User: The target is a DUF6673 domain-containing protein from Clostridium.

Target sequence: MGFRFAERNIINIEIENNTFKVQYNQELLSNITAISVKAQEVSKTLKDNDAESINNACKVVYEGIDTVLGTCSSKKIFEGRDQDIMESIDVLMYIFDEINKFKNKKLSEMKNRVPQNREQKRNKQFKHNK

Starting antibody Fv, numbered sequentially along each chain: VH: EVQLVQSGAEVKKPGESLKISCKGSGYPFFLSPIGWVRQMPGKGLEWMGIIYLFGSETRYSPSFQGQVTISADKSITTAYLQWSSLKASDTAMYYCARGSFSYGLDYWGQGTLVTVSS VL: DIVMTQTPLSSPVTLGQPASISCRSSQSLVRSNGRSALSWLQQRPGQPPRLLIYDASKRASGVPDRFSGSGAGTDFTLKISRVEAEDVGVYYCMQSLQLPYTFGGGTKVEIK

Predicted structure:
């Protein structure tokens, strides 16, 4: 019999045949905000049929993916694929959706951890024995 | 959770204008496009158009080009579908849905019933 | 425009029995990345559509494994291995290869 701290706040994000472990903490939340700001800024310069603006937008999105998942993650995910801003945004959206699912699961678990009232249990058992 | 919450049901007369809304929450609103889909009573689904919030571009189905206006206000995470002059044939349920290159239309609003009658 | 044709129009099914829905596109739905831009949507009575299947065969989050999609190119199938009461509704295929996005005419699944 012994006590061990459970490993907590790890999000497993699966993309294609890759699994990425992401620590859910204040740094992650700060990074998501910074990525969103940077992505919003670059979206203002995106133009149809302008290869340079598309390339710049993809670089920002790839950097965002790497910031969340770890260095070289976008390289793994997009290995052997042509650059595509729409695919890149889809991957980033999936990552944000998975983080949000973890956040909601964590909130639900906190809501559900209210302990059963042991006094009520003893009172019921006591009445039953009368 | 990704949620798309639409404005309430509308009862209008022919010739009136209307603007219905779709408010997104639970995700970075500007990253994903918002599509609009019509469902006439007892009928199937019809894609009306899509607004790309990354890059601020709008595309319409040829059947709806010039019939409606799709717009958005990113500051309140809301997309809009708008008619300048309603017809009785505009009576339908209207859905907004979040777009994705990979998934198509992955999250849907609850719908807005628009009834246009004399 | 890409025409999407669904069969059957109505599929009355005994509870616990399988259902099979076909969708055919007027042209190939294969993207440059090799995936088929084909989705299946479920619309329960009085509810909005819900994504069930994307990329022709991949289940969306929270979709039970009794739902399966197959096919590629122009011919696609949605199967429900054992129909439950909650599966009643209208099922649509949708292509998202090119604008305008287009839907099949729908297949009504009902318990007989």
């Amino acid at each position: 019999m012994g006590f061990r701290f459970a490993e907590r706040n790890i999000i497993n994000i699966e993309i294609e045949n890759n699994t990425f472990k992401v620590q859910y903490n204040q740094e992650l939340l700060s990074n998501i905000t910074a990525i969103s700001v940077k992505a919003q800024e670059v979206s203002k310069t995106l133009k149809d049929n302008d290869a340079e603006s598309i390339n710049n937008a993809c670089k920002v999105v790839y950097e965002g993916i790497d910031t969340v998942l770890g260095t070289c993650s976008s390289k793994k995910i997009f290995e052997g694929r042509d650059q595509d801003i729409m695919e890149s945004i889809d991957v980033l959206m999936y990552i944000f959706d998975e983080i949000n699912k973890f956040k909601n699961k964590k909130l639900s678990e906190m809501k559900n951890r209210v302990p059963q009232n042991r006094e009520q249990k003893r009172n019921k058992q006591f009445k039953h024995n009368k | 959770e990704v949620q798309l919450v639409q404005s309430g049901a509308e009862v209008k007369k022919p010739g009136e204008s209307l603007k219905i809304s779709c408010k997104g929450s639970g995700y970075p609103f500007f990253l994903s496009p918002i599509g609009w889909v019509r469902q006439m009573p007892g009928k199937g689904l019809e894609w009306m158009g899509i607004i790309y919030l990354f890059g601020s571009e709008t595309r319409y189905s040829p059947s709806f080009q010039g019939q409606v206006t799709i717009s958005a206000d990113k500051s309140i995470t809301t997309a809009y579908l708008q008619w300048s002059s309603l017809k009785a044939s505009d009576t339908a349920m209207y859905y907004c849905a979040r777009g994705s290159f990979s998934y198509g239309l992955d999250y849907w609003g609850q719908g807005t019933l628009v009834t246009v009658s004399s | 425009d890409i025409v999407m044709t669904q069969t059957p129009l109505s599929s009355p099914v005994t509870l616990g029995q399988p259902a099979s829905i076909s969708c055919r596109s007027s042209q190939s739905l294969v993207r440059s990345n090799g995936r088929s831009a084909l989705s299946w949507l479920q619309q329960r009575p009085g509810q909005p559509p819900r994504l069930l299947i994307y990329d022709a065969s991949k289940r969306a989050s929270g979709v039970p494994d009794r739902f399966s999609g197959s096919g590629a190119g122009t011919d696609f199938t949605l199967k429900i291995s054992r129909v439950e009461a909650e599966d009643v509704g209208v099922y649509y295929c949708m292509q998202s290869l090119q604008l305008p996005y287009t839907f099949g005419g729908g297949t009504k699944v009902e318990i007989k």

Expert: Every structure and every change in binding here is a prediction, not a measurement.

User: Does heavy F54V+F101R hold onto the target as well as the starting design?

Expert: No, it is predicted to hold on less well. In CDR-H2, heavy F54 lies against target S43, L46, A57, I85 and I89, and the smaller valine loses S43 and A57. In CDR-H3, heavy R101 gains a salt bridge to target D90 but gives up the backbone hydrogen bond to it and the packing against M86 and E87. The antibody also binds in a different pose, so neither edit can be singled out. The starting design remains the baseline.

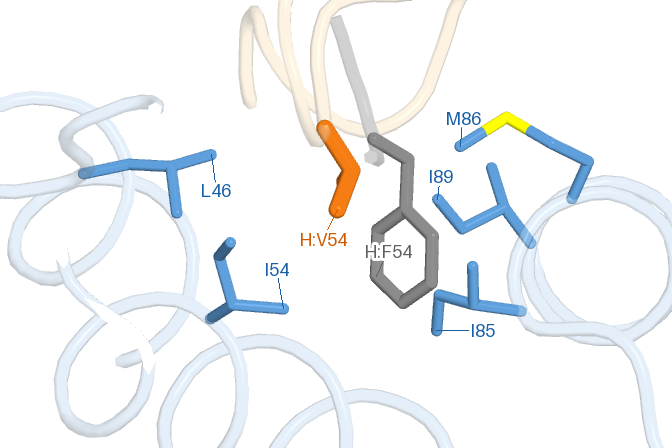
Heavy F54V near target L46, I85 and I89, with the old binder laid onto the new pose, the old side chain gray, the new one orange and target residues blue. In every panel, a dashed line is a polar contact in that particular model; the description keeps to bonds found in a majority of the models.

User: Is binding better after heavy S32P, or not?

Expert: Better, by prediction. The serine in CDR-H1 only grazes target M93, whereas proline rests against it. A nonpolar ring probably suits the methionine better than a hydroxyl does, and it may also steady the loop. This design becomes the baseline.

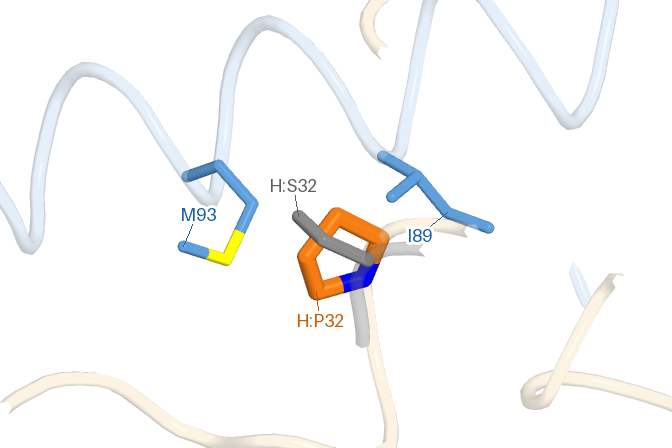
Heavy S32P beside target I89 and M93.

User: Is heavy G55L a gain, a loss or neutral for binding?

Expert: Neutral, as modelled. This CDR-H2 glycine brushes target S43 and L46, while leucine settles against I85 and M86. The added hydrophobic contact brings no clear advantage, so the baseline keeps glycine.

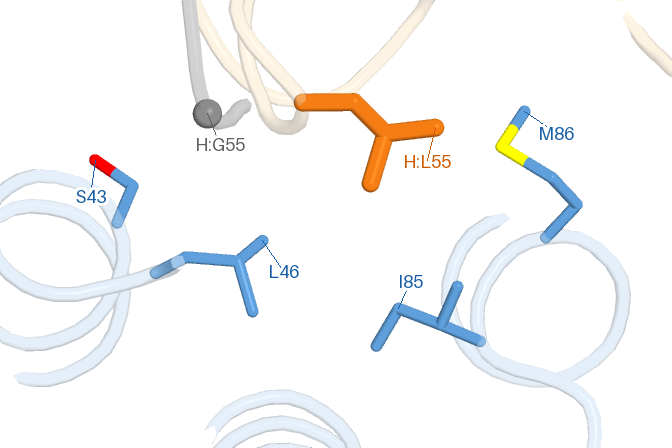
Heavy G55L with target S43, L46, I85 and M86.

User: Any binding benefit from heavy F30H+F54V?

Expert: None. It is a large predicted liability and is dropped. In the baseline, heavy F30 in CDR-H1 covers target S36, A39 and Q40, and heavy F54 sits among target V42, S43, L46, A57, I85 and I89. The variant cannot be placed reliably, so its contacts are unknown. Making one ring more polar and removing the other plausibly costs hydrophobic packing.

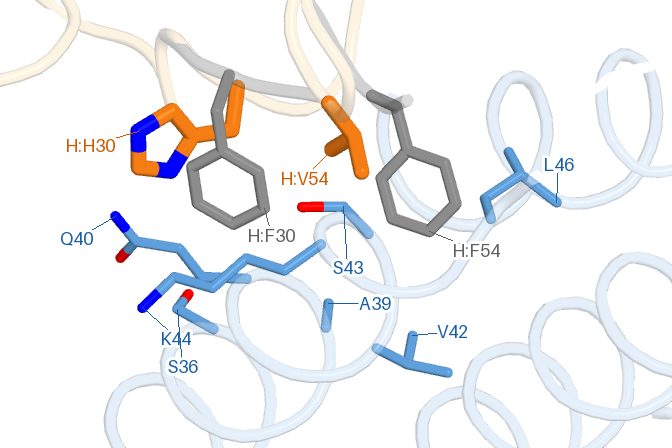
Heavy F30H+F54V laid onto the baseline pose, near target S36, A39, Q40, S43 and L46.

User: Would swapping the baseline for heavy G55P+R59Y improve our hit?

Expert: No, the prediction is a major setback, so the baseline stands. Heavy G55 has only a glancing contact with the target, while heavy R59, also in CDR-H2, forms a salt bridge with target D48. Tyrosine lacks that charge, and proline may distort the loop, but with no trustworthy pose either explanation is an inference.

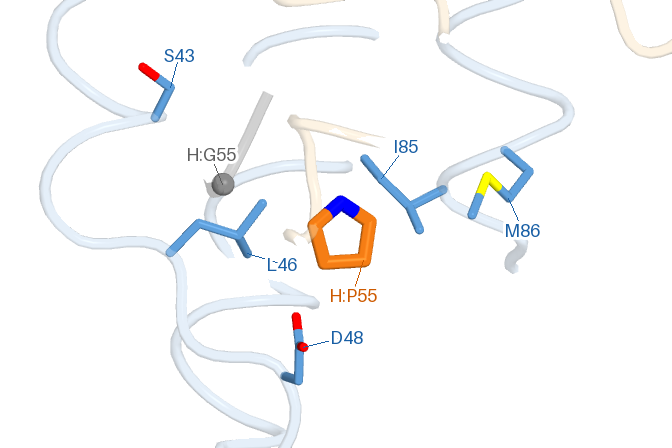
Heavy G55P with target S43, L46, D48, I85 and M86.

User: Should heavy G55K go into the affinity-maturation round?

Expert: It is optional, since predicted binding seems unaffected. Lysine leans on target L46, which glycine hardly reaches. As with leucine, extra packing here makes little difference, and the edit is not carried forward.

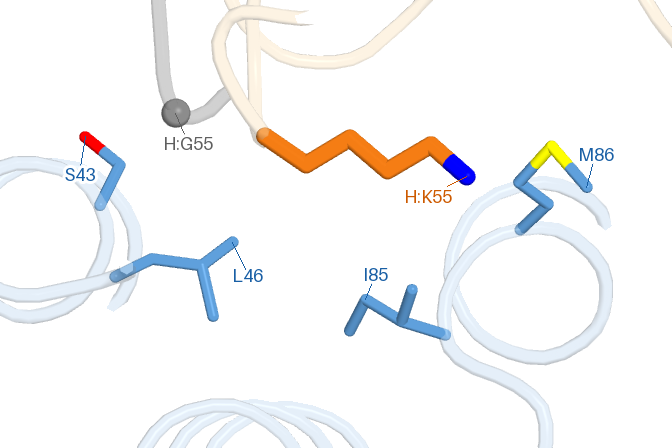
Heavy G55K near target S43, L46, I85 and M86.

User: Does heavy F54V+G55K hold on as well as the baseline?

Expert: No, its computed binding is weaker, and it is set aside. Of the broad patch that heavy F54 covers, valine keeps only target I89. The pose shifts, heavy K55 lies against target M86, heavy L31 loses target F96, and heavy F101 loses target E87. Since G55K alone is neutral, F54V is the likely cause, presumably because valine fills too little of the site.

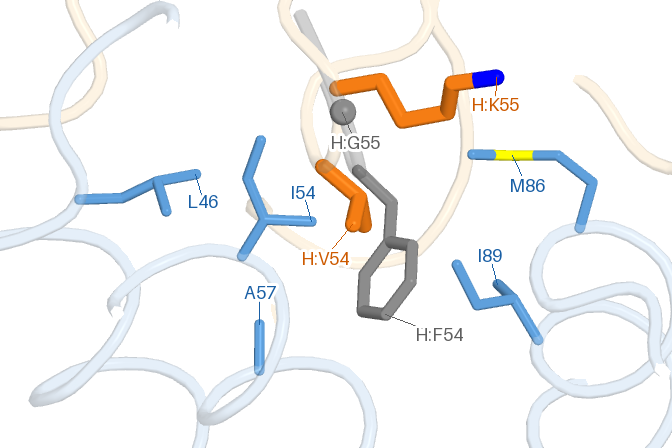
Heavy F54V+G55K near target L46, A57, M86 and I89, with the old binder laid onto the new pose.

User: Does binding improve with heavy F54T+R59K, or not?

Expert: It does not. It is predicted to be far worse, leaving the baseline unchanged. Threonine puts a small polar side chain where heavy F54 fills a mostly hydrophobic site. Lysine keeps the charge that heavy R59 offers target D48, though with different geometry. Losing the ring is a plausible cause, but no dependable pose emerges and the edits are not tested apart.

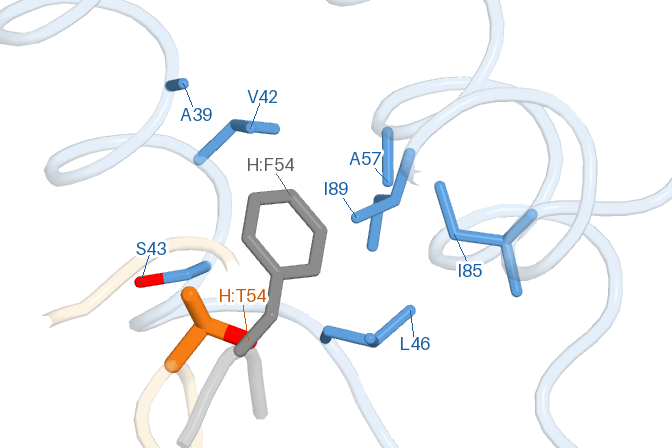
Heavy F54T laid onto the baseline pose, among target V42, S43, L46, A57, I85 and I89.

User: How would you label heavy F101M + light R35Y: gain, loss or neutral?

Expert: Neutral, in the prediction. Heavy M101 preserves the packing against target M86 and E87 and the backbone hydrogen bond to D90, and adds packing against D90. In CDR-L1, light Y35 replaces a salt bridge to target E16 with a faint touch. Both edits may be harmless, or they may cancel. Neither is kept.

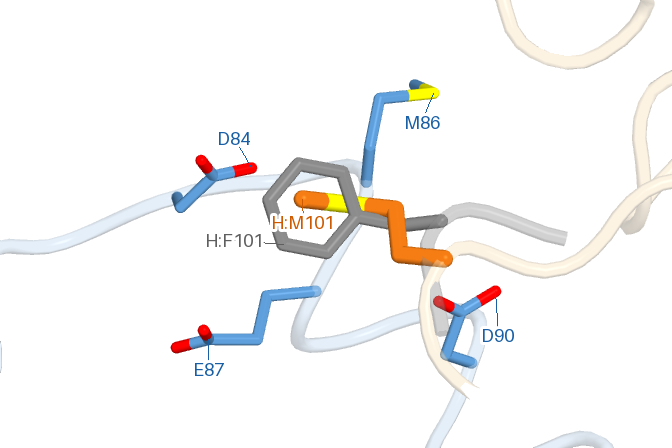
Heavy F101M with target D84, M86, E87 and D90.

User: Is there any benefit from heavy Y103W+D106Q?

Expert: Yes, a predicted benefit. In CDR-H3, heavy Y103 scarcely meets target Y94, while the larger tryptophan presses against both Y94 and D90. Heavy D106 has no stable contact in the baseline, and glutamine only skims target D97. The aspartate does sit near D97 in the starting design, so removing its charge may ease repulsion. Either edit could be responsible, and both enter the baseline.

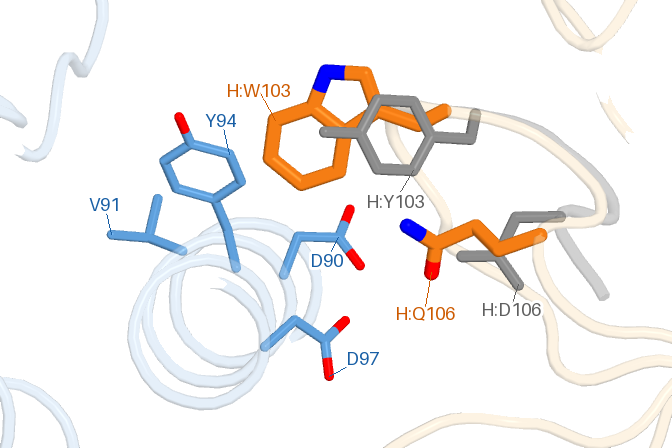
Heavy Y103W+D106Q with target D90, V91, Y94 and D97.

User: Would replacing the baseline with its heavy W103R variant be an improvement?

Expert: No, it is modelled as a lateral change. Arginine still lies against target Y94 but loses the packing against D90. Its long side chain and flat tip may stand in for the ring, so an aromatic residue seems unnecessary here. The baseline retains tryptophan.

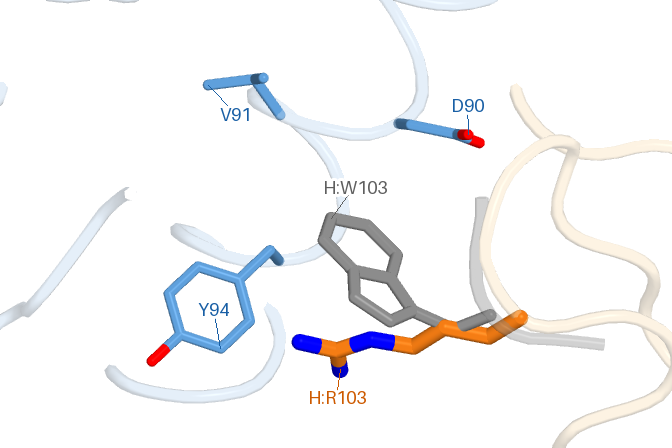
Heavy W103R beside target D90, V91 and Y94.

User: Does heavy S102R + light N33D belong in affinity maturation?

Expert: It is optional, as computed binding is about the same. In CDR-H3, heavy R102 keeps the backbone hydrogen bond to target D90, but loses serine's side-chain bond and packing and approaches the like-charged target R81. In CDR-L1, light N33 has little contact with target E16. Aspartate there forms a salt bridge to target R81 while putting a negative charge near E16. The gains and costs may balance, and neither edit is adopted.

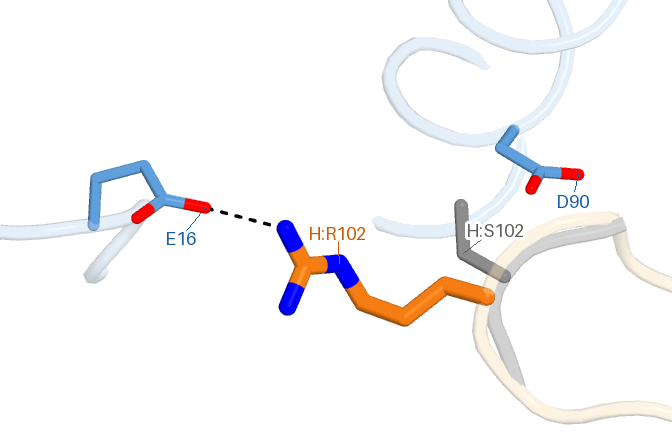
Heavy S102R with target E16 and D90.

User: Does heavy L31Y+F54I grip the target as well as the baseline?

Expert: No, it is expected to hold far less well and is discarded. Heavy L31 in CDR-H1 normally nestles against target I89, M93 and F96, and heavy F54 occupies the neighboring patch. Tyrosine may be too bulky or polar for the first site, and isoleucine too small for the second. The modelled pose is too uncertain to check either idea.

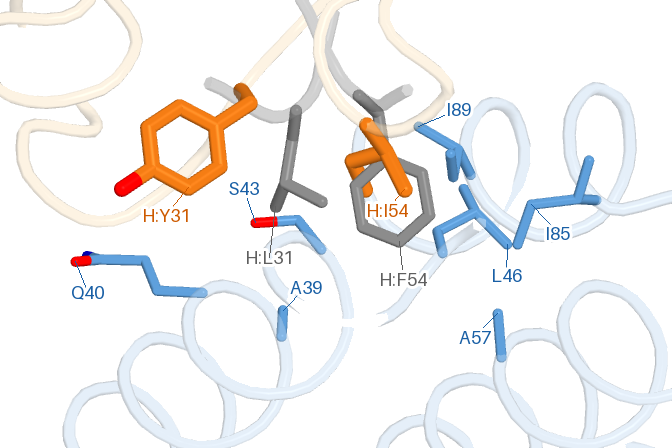
Heavy L31Y+F54I with target A39, S43, L46, A57, I85 and I89.

User: Is binding better with heavy L31F alone, or not?

Expert: No, it is predicted to be worse. Phenylalanine keeps leucine's contacts with target I89, M93 and F96 and also reaches A39 and L92, but heavy P28 loses its packing against target M93. The larger ring may disturb its neighbor's fit even while touching more of the target. Leucine stays.

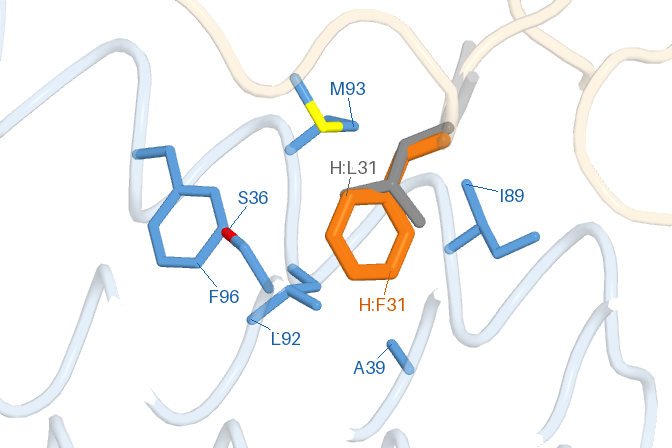
Heavy L31F among target A39, I89, L92, M93 and F96.

User: Gain, loss or neutral for heavy L31V+S100Q?

Expert: A large predicted loss. Heavy V31 makes no lasting contact where leucine meets target I89, M93 and F96, and heavy Q100 in CDR-H3 loses serine's hydrogen bond to target D90. The pose shifts: heavy Y27 and P28 leave target M93, and P28 also leaves F96. Heavy F30 takes over both residues and heavy S56 hydrogen-bonds to the backbone of target L46, apparently without compensating. The effects of the two edits cannot be separated, and neither is kept.

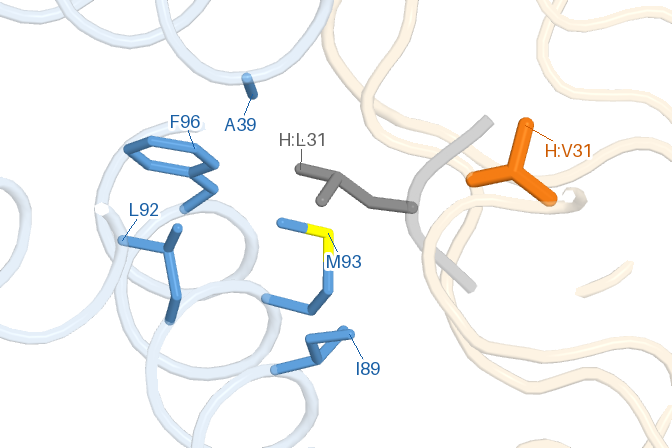
Heavy L31V with target A39, I89, L92, M93 and F96.

User: Does heavy G55R+E57V bring any binding benefit?

Expert: Yes, a computed benefit. Where glycine hardly meets the target, heavy R55 forms a salt bridge with target D48. Heavy V57, also in CDR-H2, only grazes D48 but removes the glutamate's like charge beside it. Better charge matching is the likely reason, though neither edit is isolated. Heavy L31 loses its contact with target F96, yet the pair improves on the baseline and is carried forward.

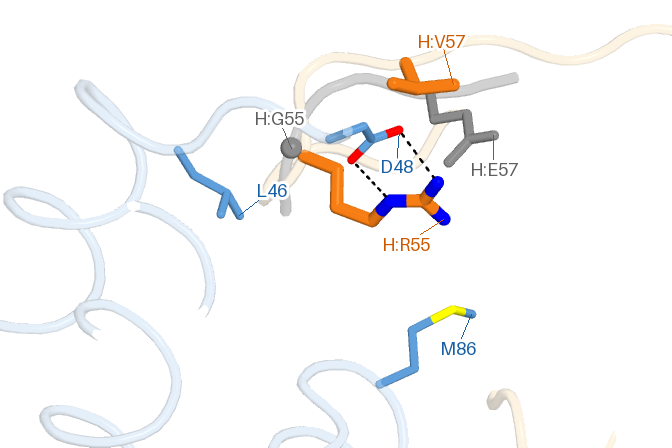
Heavy G55R+E57V near target L46, D48 and M86.

User: Which design is best overall?

Expert: The one carrying heavy S32P+G55R+E57V+Y103W+D106Q, with the light chain unchanged. It is predicted to bind far better than the start, and its interface is modelled with confidence.

Final sequence: VH: EVQLVQSGAEVKKPGESLKISCKGSGYPFFLPPIGWVRQMPGKGLEWMGIIYLFRSVTRYSPSFQGQVTISADKSITTAYLQWSSLKASDTAMYYCARGSFSWGLQYWGQGTLVTVSS VL: DIVMTQTPLSSPVTLGQPASISCRSSQSLVRSNGRSALSWLQQRPGQPPRLLIYDASKRASGVPDRFSGSGAGTDFTLKISRVEAEDVGVYYCMQSLQLPYTFGGGTKVEIK

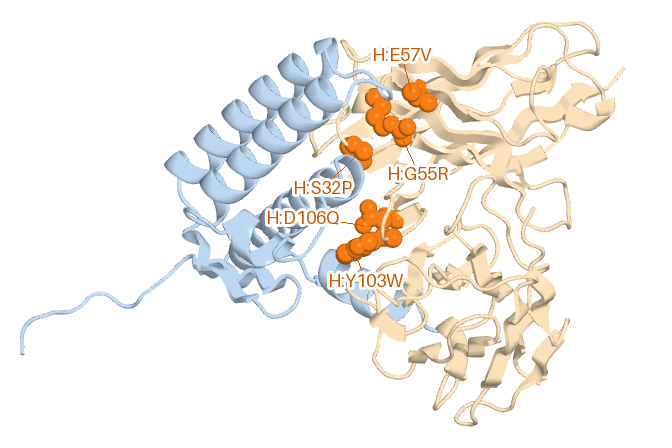
The whole final complex, with the target pale blue, the binder pale orange and the side chains that differ from the start as orange spheres.

User: What does this target want from a binder?

Expert: The predictions favor well-fitted hydrophobic side chains along its helices. That means phenylalanine at heavy 54 for the patch around target L46, I85 and I89, and leucine at heavy 31 with proline at heavy 32 against target M93. Heavy Y27, P28 and F30 extend this surface. Heavy 101 appears to accept phenylalanine or methionine against target M86, and heavy 103 accepts tryptophan or arginine against target Y94.

They also favor hydrogen-bond donors and positive charges facing the target's acidic residues. Heavy S100 and S102 meet target D90, heavy R55 meets D48, heavy R98 meets D97, and light R35 meets E16, although designs lacking heavy S102 or light R35 break even. Neutral residues in place of the acids at heavy 57 and 106 each belong to an improved pair.

The predictions argue against shrinking heavy F54: every design that does so fares worse, though each carries a second edit. Larger and smaller replacements for heavy L31 likewise appear only in poorer designs, as do heavy G55P, S100Q and replacements for R59, whose individual effects are unknown. Extra contact alone is not favored, since added packing makes little difference at heavy 55 and comes with weaker predicted binding at heavy 31.